# Shaping a minibinder to a helical face of elongation factor 1 epsilon-1

A tryptophan, with its broad indole ring, is the landmark of this site on eukaryotic translation elongation factor 1 epsilon-1 from Aspidochirotida. Around it lies a mostly helical surface that mixes nonpolar side chains with glutamines and charged groups. The structures and binding outcomes that follow are all computed estimates, and none has been measured.

Target, possibly one domain of the protein: MKPSEVENEVTALAKYLQVKPCKCTVDKKSGVTQLKHNGQTVCGLASIATFLVQSSGQTSLYGGPCHLSQAQIQQWLEYRVAIVDRCLGERDVALVLKELNAFLQHRVYFVGSSLSLADLLLYFGLYATINQLTFQEKEKHIHLSRWFNNIQRQVNLDEFYPQLPFSLNHLYHGVSAH

Starting minibinder, 64 residues: MKKEELKKKLEEKAEKIVEKIKKDDDHPDEAEDFKYPMNLFLNHPSSDEDVATRNIERIISIIS

Predicted structure:
């Protein structure tokens, strides 16, 4: 993942959370993204995102007081960093799309019944992949496409992640409103 | 070298976590929602043994 892409993602997340703009640096020796705040150094995208959510006071995005929800969200953050970000080719990407599409068949969000940090980081991490898909490929992954379209409308971060086109007729074939 | 043995140990830990969730909570569907991403993470071809181990142990510590 390019350093400018990580900086954009962290900046976009901070804007969504309505917290102060934060600058991330990439440690030249380790290559790890770092955020400094009040003498603390937070390393790695998942830890930075969790820190920003906690700093914003919007703790429901990380499961609130529920340890099971927190663990479920953390699982998806680890999946984003360890699996999605480490895709090496089209076969890896195809497997990710298939797995996530299957998971979302009966779900609106990745964890529970409301938007969480799991949805946010997977949305950011999948954005470039979804942007490269044809309408036919998006239709092949209809549950993932529905989820992505719902999240991009809720998040509304057009400056960083301009909304991607979806064919609503193909997503909702028998229920077109117009 | 030890990837398959480590994976088996991590799967056993994941199953014990799922059984504890089913036993301690009245929400067995949440246990399956927890198990699904853990299995994806454990079985994905891109997963490095050391990274997978640290991530699983971190998740376990959150629940504990």
């Amino acid at each position: 993942m390019k350093p400018s892409e990580v900086e954009n993602e962290v900046t976009a997340l901070a804007k969504y959370l309505q917290v102060k703009p934060c600058k991330c640096t990439v440690d030249k020796k380790s290559g790890v993204t770092q955020l400094k705040h009040n003498g603390q150094t937070v390393c790695g995208l998942a830890s930075i995102a969790t820190f920003l959510v906690q700093s914003s006071g919007q703790t429901s995005l990380y499961g609130g007081p529920c340890h099971l929800s927190q663990a479920q969200i953390q699982q998806w953050l680890e999946y984003r960093v360890a699996i999605v970000d480490r895709c090496l080719g089209e076969r890896d990407v195809a497997l990710v799309l298939k797995e996530l599409n299957a998971f979302l068949q009966h779900r609106v969000y990745f964890v529970g019944s409301s938007l969480s940090l799991a949805d946010l980081l997977l949305y950011f991490g999948l954005y470039a992949t979804i942007n490269q898909l044809t309408f036919q490929e998006k239709e092949k992954h209809i549950h993932l496409s529905r989820w992505f379209n719902n999240i991009q409308r809720q998040v509304n971060l057009d400056e960083f992640y301009p909304q991607l086109p979806f064919s609503l007729n193909h997503l909702y074939h028998g229920v077109s409103a117009h | 070298m030890k990837k398959e043995e480590l994976k088996k140990k991590l799967e056993e830990k994941a199953e014990k976590i799922v059984e504890k969730i089913k036993k301690d909570d009245d929400h067995p569907d949440e246990a399956e929602d927890f198990k699904y991403p853990m299995n994806l993470f454990l079985n994905h071809p891109s997963s490095d043994e050391d990274v997978a181990t640290r991530n699983i142990e971190r998740i376990i510590s959150i629940i504990s």

The binder's helix 2 lies along the target's Gln75 and Trp76, with helix 3 beside it against Ala71 and Glu78. Each candidate adds substitutions to the best design so far, called the parent, and is compared with it.

## Helix 2 along Gln75 and Trp76

With L40I/D48P, predicted affinity decreases. In the parent, binder Leu40 rests against the target's Trp76, Tyr79 and Glu99, while loop residue Asp48 only grazes target Arg86. The candidate cannot be placed reliably on the target, so neither substitution can be singled out.

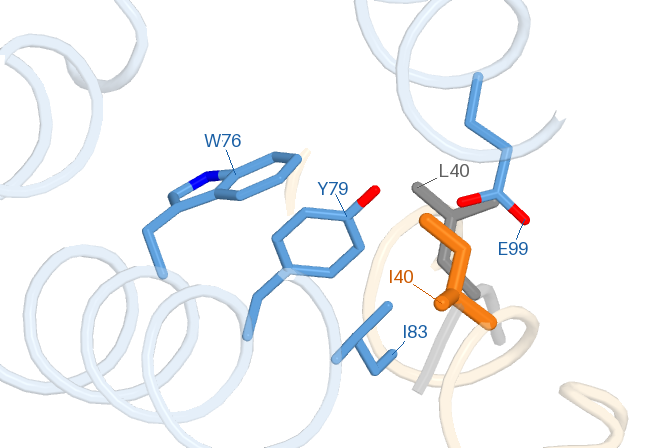
L40I is shown near Trp76, Tyr79, Ile83 and Glu99, with the old side chain gray, the new one orange and target residues blue. The close-ups each come from a single predicted structure, whose polar contacts are dashed; only those that persist from model to model count as bonds in the text.

Y36Q/M38G weakens the modelled interaction. Binder Tyr36 had hydrogen-bonded to the backbone of target Glu99 and leaned on Phe103, whereas Met38 hardly reached Gln75. The new binding mode is uncertain, but glutamine gives up an aromatic ring and glycine tends to destabilize helices, so either could contribute.

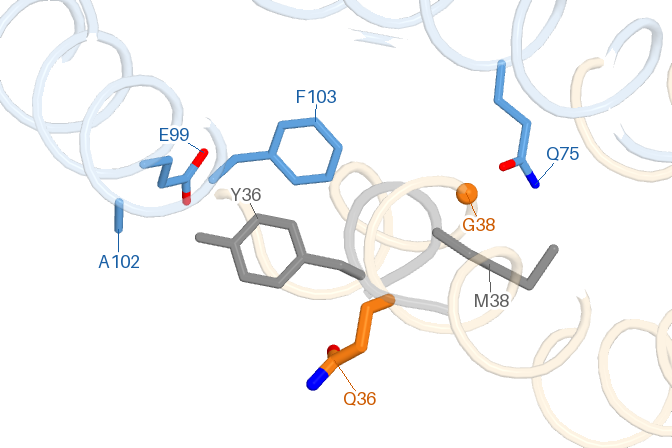
Y36Q/M38G is shown with the target's Gln75, Glu99 and Phe103.

For D33G/P37K/I62L, predicted affinity falls. In the parent, Asp33 forms a salt bridge with target Arg107, Pro37 sits on Gln75 and Trp76, and Ile62 lies against Gln70, Ala71 and Gln74, its backbone bonded to His67. No dependable complex emerges, though placing a charged lysine at a packed position is one plausible cost.

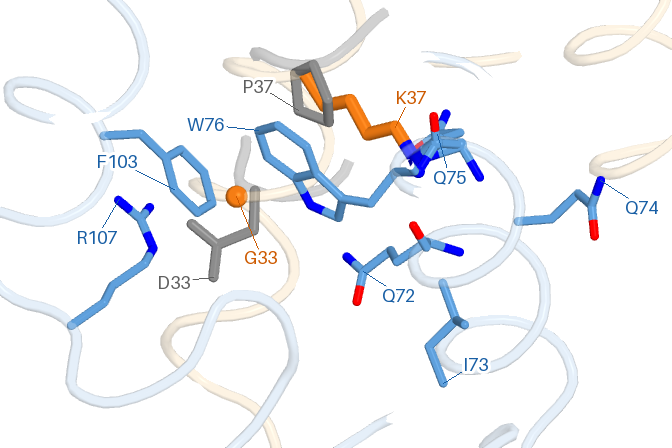
D33G and P37K appear with target residues including Gln75, Trp76 and Arg107.

E30I/P37V increases predicted affinity greatly. Binder residue 30 shifts its contact from target Leu68 to Gln72, and Val37 takes over the proline's place on Gln75 and Trp76. Elsewhere, binder Asp25 reaches Leu68, Asp33 meets Phe103 and Val51 meets Ala82, while Asn55 stops packing on Glu78. Valine restores a backbone NH that proline lacks, which may steady helix 2, and isoleucine adds nonpolar surface. Their shares cannot be separated, and both pass into the new parent.

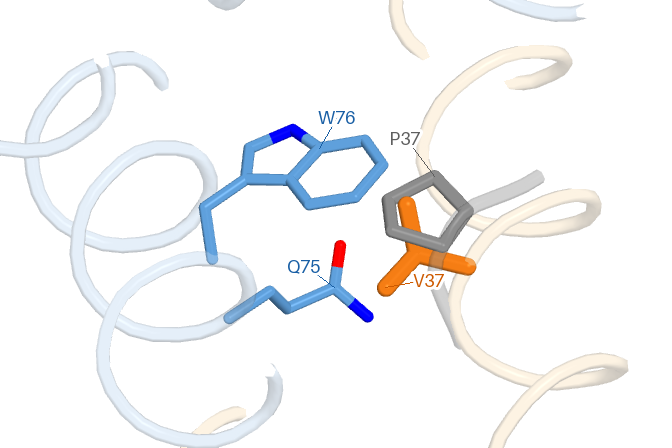
P37V is shown against the target's Gln75 and Trp76.

The modelled interaction gets weaker with M38G/L40F/R58I. Phe40 touches the same target residues as leucine, and position 38 stays marginal. Ile58 packs on target Gln74 and Glu78 but cannot keep the arginine's salt bridge to Glu78, which binder Arg54 picks up. Binder Tyr36 loses its hydrogen bond and Phe34 its packing on Gln75, suggesting that helix 2 sits less well.

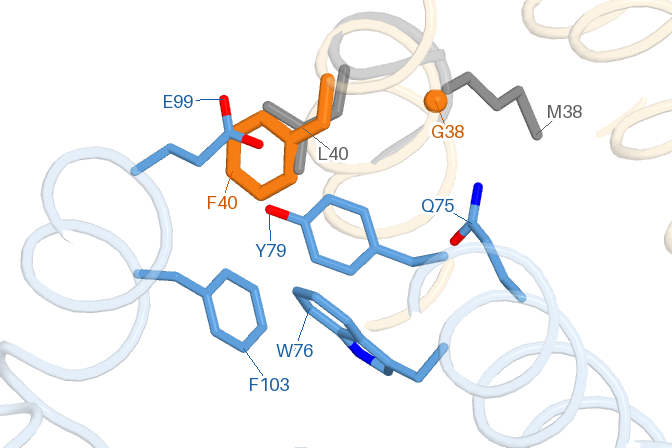
L40F and M38G are drawn near the target's Gln75, Trp76, Tyr79 and Glu99.

## The patch around Ala71 and Gln72

F34L/M38T/I59Q lowers predicted affinity. Binder Leu34 covers target Ala71, Gln72 and Gln75 as phenylalanine did, and its backbone bonds to Gln75. Thr38 also hydrogen-bonds to Gln75, and Gln59 to the backbone of Ala71. However, position 59 loses Gln74, and binder Leu40 loses Trp76. The new bonds may not repay the cost of taking polar groups out of water.

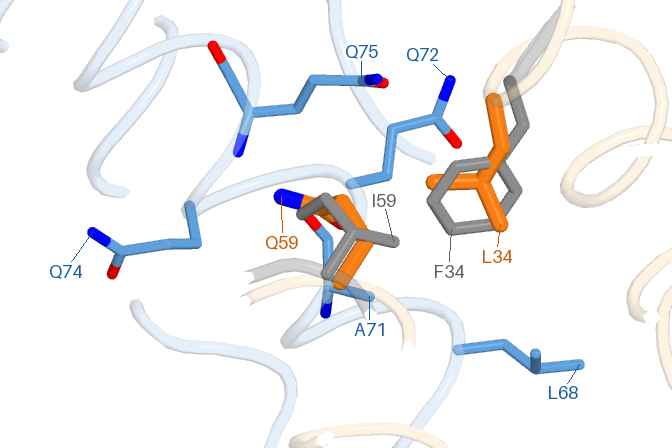
F34L and I59Q are shown beside the target's Ala71, Gln72, Gln74 and Gln75.

Predicted affinity drops sharply for F34Y/P45I/V51Y. Tyr34 keeps the phenylalanine's contacts and adds a backbone bond to target Gln75, while Tyr51 extends from Ala82 to Arg86. Ile45 gives up the proline's contact with target Leu95, and the hydrogen bond from binder Ser46 to target Asp92 disappears, as does the packing of binder Ile59 on Ala71. A disturbed loop after helix 2 is one possible cause.

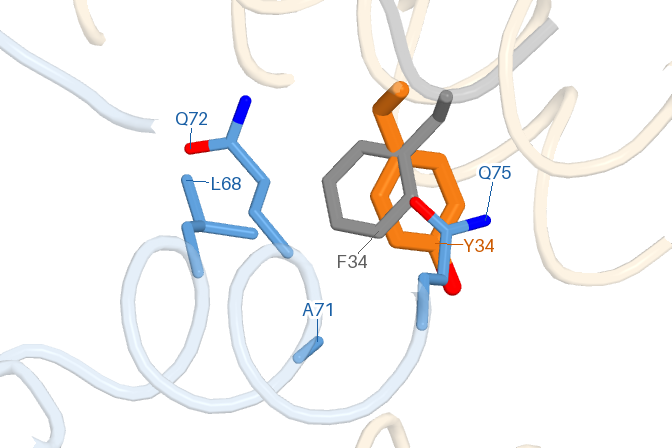
F34Y is shown with the target's Leu68, Ala71, Gln72 and Gln75.

D33G/F34L leaves predicted affinity essentially unchanged, and the parent stays. Gly33 loses the salt bridge to target Arg107 and the contact with Phe103, but its backbone bonds to Gln72. Leu34 again fills the phenylalanine's place and bonds to Gln75. The salt bridge from binder Asp48 to target Arg86 goes too, so these charge pairs seem dispensable here, or else their loss is offset.

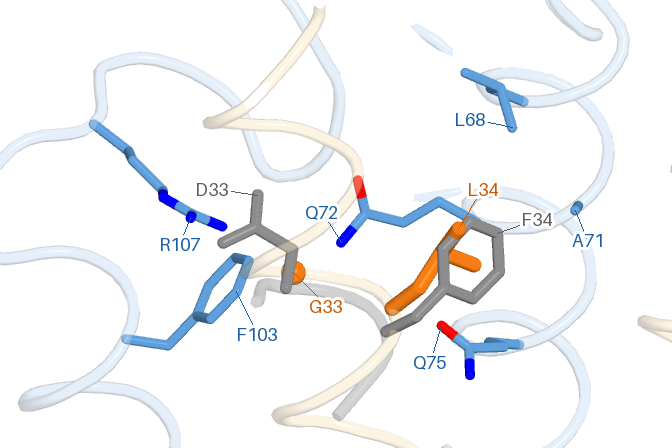
D33G/F34L appears with target residues including Gln72, Gln75, Phe103 and Arg107.

I30L/D33E/Y36L makes the modelled interaction much weaker. The parent uses these positions to touch target Gln72, Arg107, Phe103 and Glu99, and the candidate finds no well-defined placement. The substitutions look mild, but they alter branching, reach and aromaticity together. As in the candidate with Gln36, losing the ring beside Phe103 is a suspect.

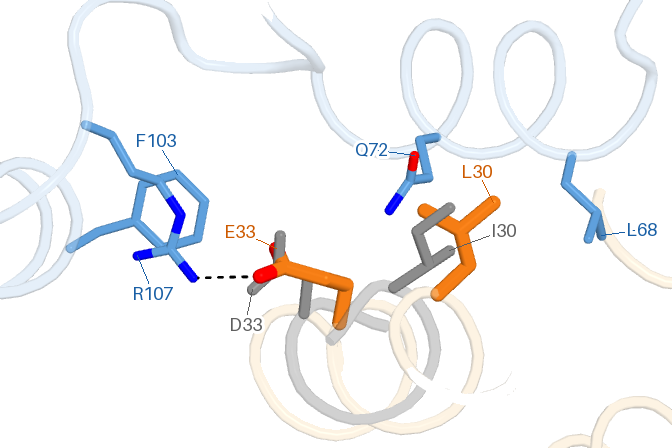
I30L and D33E are drawn with the target's Leu68, Gln72, Phe103 and Arg107.

## The flanks at Leu68, Tyr79 and Phe103

With I21V/L40A, the modelled interaction holds about level, and neither substitution is kept. Binder Val21 only skims target Leu68, where isoleucine packed. Ala40 retains Tyr79 but no longer reaches Trp76 or Glu99. Since both side chains shrink at no clear cost, bulk at these positions appears to matter little in this parent.

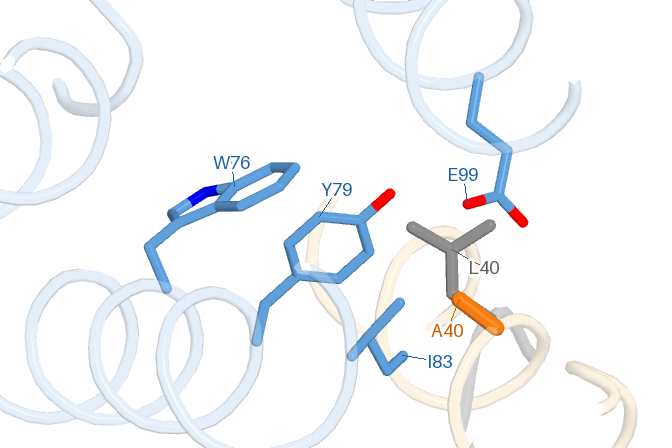
L40A is shown near the target's Trp76, Tyr79, Ile83 and Glu99.

Y36H/R58L/I63A decreases predicted affinity. His36 stays on target Phe103 without the tyrosine's bond to Glu99. Leu58 abandons the salt bridge to Glu78 and finds no lasting partner, and Ala63 largely withdraws from the Leu68 and Ala71 surface that isoleucine covered. The decline may reflect several small losses adding up.

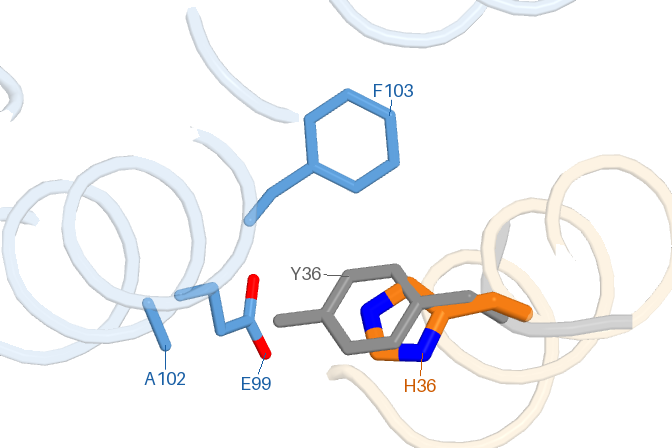
Y36H is shown beside the target's Glu99, Ala102 and Phe103.

Predicted affinity increases with D29E/F34L/Y36F. Binder residue 29 has no regular contact before or after. Leu34 keeps target Ala71, Gln72 and Gln75 and gains the backbone bond to Gln75, while Phe36 stays on Phe103 despite losing the bond to Glu99. The tyrosine hydroxyl thus looks optional. The contacts do not fully explain the gain, although glutamate and leucine are good helix formers. This candidate becomes the parent.

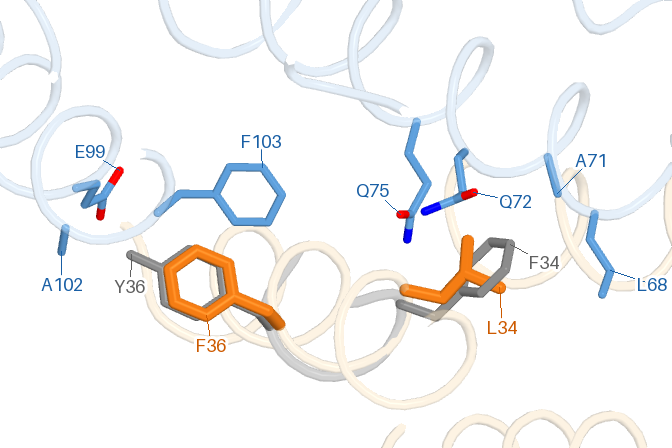
F34L and Y36F appear with target residues including Ala71, Gln72, Gln75 and Phe103.

I30L/M38Y/R58M brings a large decrease in predicted affinity. Leu30 keeps the isoleucine's contacts with target Leu68 and Gln72 and adds a backbone bond to Gln72, while Tyr38 remains at the fringe of Gln75. Met58 lies along Gln74, Gln75 and Glu78 but forfeits the salt bridge, and binder His27 leaves Leu68. The lost charge may contribute, yet these changes hardly account for so steep a fall.

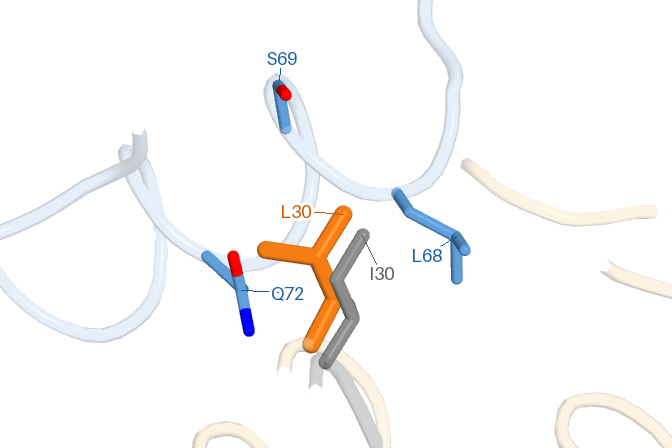
I30L is shown with the target's Leu68, Ser69 and Gln72.

## From Gln75 across to Ile83 and Glu99

The modelled interaction becomes far weaker with F36W/V37I/H44R. Trp36 still meets target Phe103, and Ile37 still meets Gln75 and Trp76. Arg44 keeps the histidine's packing on Ile83 and Leu95 and adds a salt bridge to Glu99. However, binder Pro45, Ser46 and Asp48 lose their respective contacts with Leu95, Asp92 and Arg86. Larger side chains at 36 and 37 may be shifting the helix and its following loop.

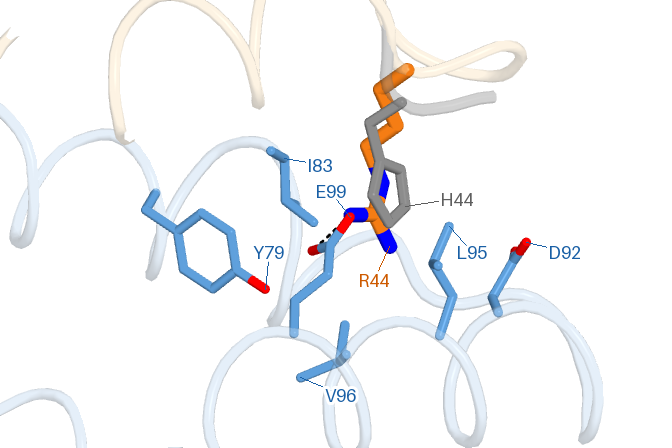
H44R is drawn with target residues including Ile83, Leu95 and Glu99.

For H27Q/F41A, predicted affinity decreases steeply. In the parent, His27 touches target Leu68, and Phe41 spans Glu78, Tyr79 and Ile83. The candidate's position on the target is unresolved. Reducing a broad ring to a methyl group is the likelier cause, though the two substitutions are not separated.

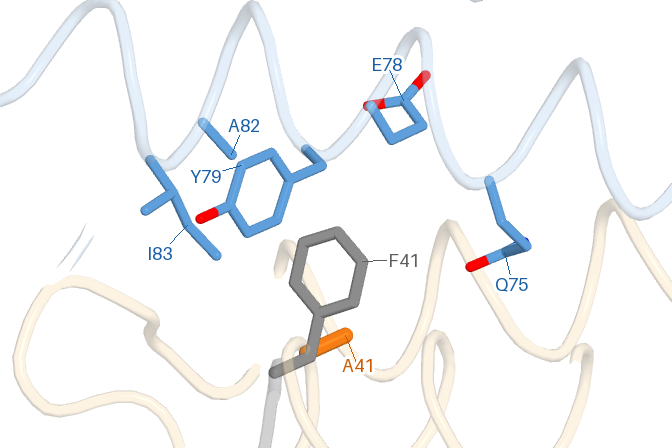
F41A is shown near the target's Glu78, Tyr79, Ala82 and Ile83.

D26E/L40I/H44R strengthens the modelled interaction. Binder residue 26 stays clear of the target. Ile40 holds target Tyr79 and Glu99 but releases Trp76, which binder Phe36 now reaches. Arg44 again packs on Ile83 and Leu95 and pairs with Glu99, a setting suited to its long stem and charged tip. Binder Asn55 gains a bond to Gln75, while Asp25 and His27 leave Leu68 and Pro45 leaves Leu95. All three substitutions carry forward. L40I and H44R each appeared in a weaker candidate earlier, so accompanying changes evidently matter.

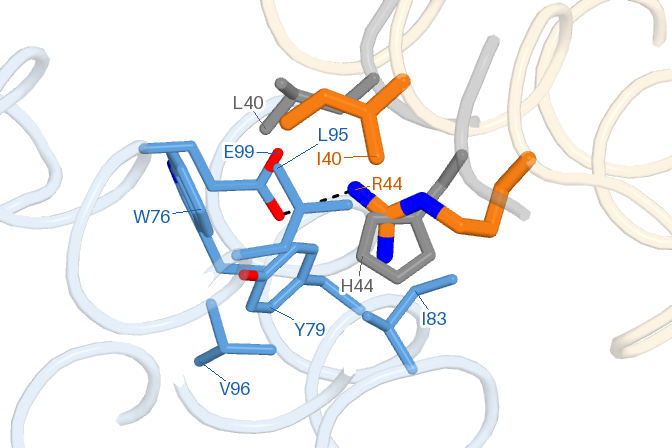
L40I and H44R appear with target residues including Trp76, Tyr79, Leu95 and Glu99.

M38V/E57M/S61K sharply reduces predicted affinity. Val38, like methionine, only brushes target Gln75, and binder positions 57 and 61 make no sustained contact in either form. Binder Phe36 loses Trp76, while Arg58 gains a salt bridge to Glu78. The contacts explain little, and an effect on the binder's own fold is possible.

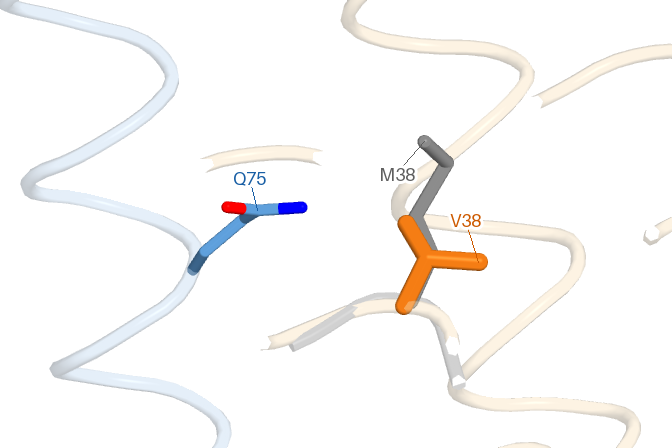
M38V is shown beside the target's Gln75.

## The interface as a whole

The best design overall carries D26E/D29E/E30I/F34L/Y36F/P37V/L40I/H44R. Its predicted affinity is far higher than that of the start, and its interface is modelled with confidence.

Final sequence: MKKEELKKKLEEKAEKIVEKIKKDDEHPEIAEDLKFVMNIFLNRPSSDEDVATRNIERIISIIS

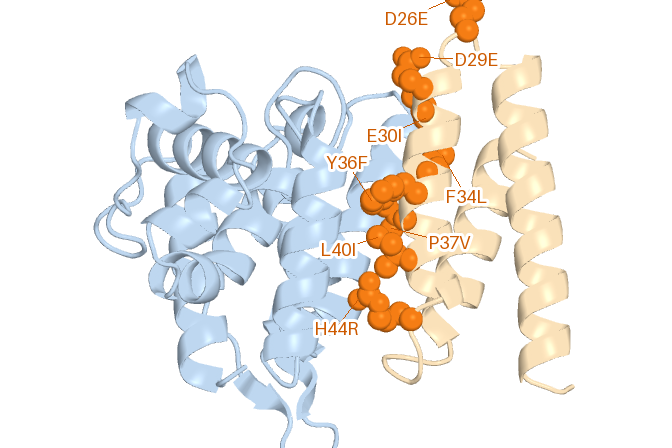
The final complex shows the target in pale blue and the binder in pale orange, with side chains that differ from the start as orange spheres.

The predictions favor a largely nonpolar face on binder helix 2, bearing in mind that substitutions were always tested in groups. Ile30 covers target Leu68 and Gln72, Leu34 lies over Ala71 and Gln75, and compact Val37 sits on Gln75 and Trp76. Phenylalanine suits position 36, against Trp76 and Phe103, and position 41, against Tyr79 and Ile83. Position 40 accepts aliphatic side chains as small as alanine.

Around that face, the favored design pairs binder Arg44 with target Glu99, Asp33 with Arg107, Asp48 with Arg86 and Arg54 with Glu78, although the two aspartate bridges can be lost without a clear net cost. On helix 3, Asn55 and Ile59 meet target Gln75, and Ile62 covers His67 and Ala71.

The predictions argue against combinations that remove the ring at 36 or 41, enlarge 36 and 37 together, put leucine at 30, or make Arg58 nonpolar. Every candidate replacing Met38 also fares worse, despite its slight contact. Added hydrogen bonds alone are a poor guide, and the models favor keeping the fit of helix 2 intact.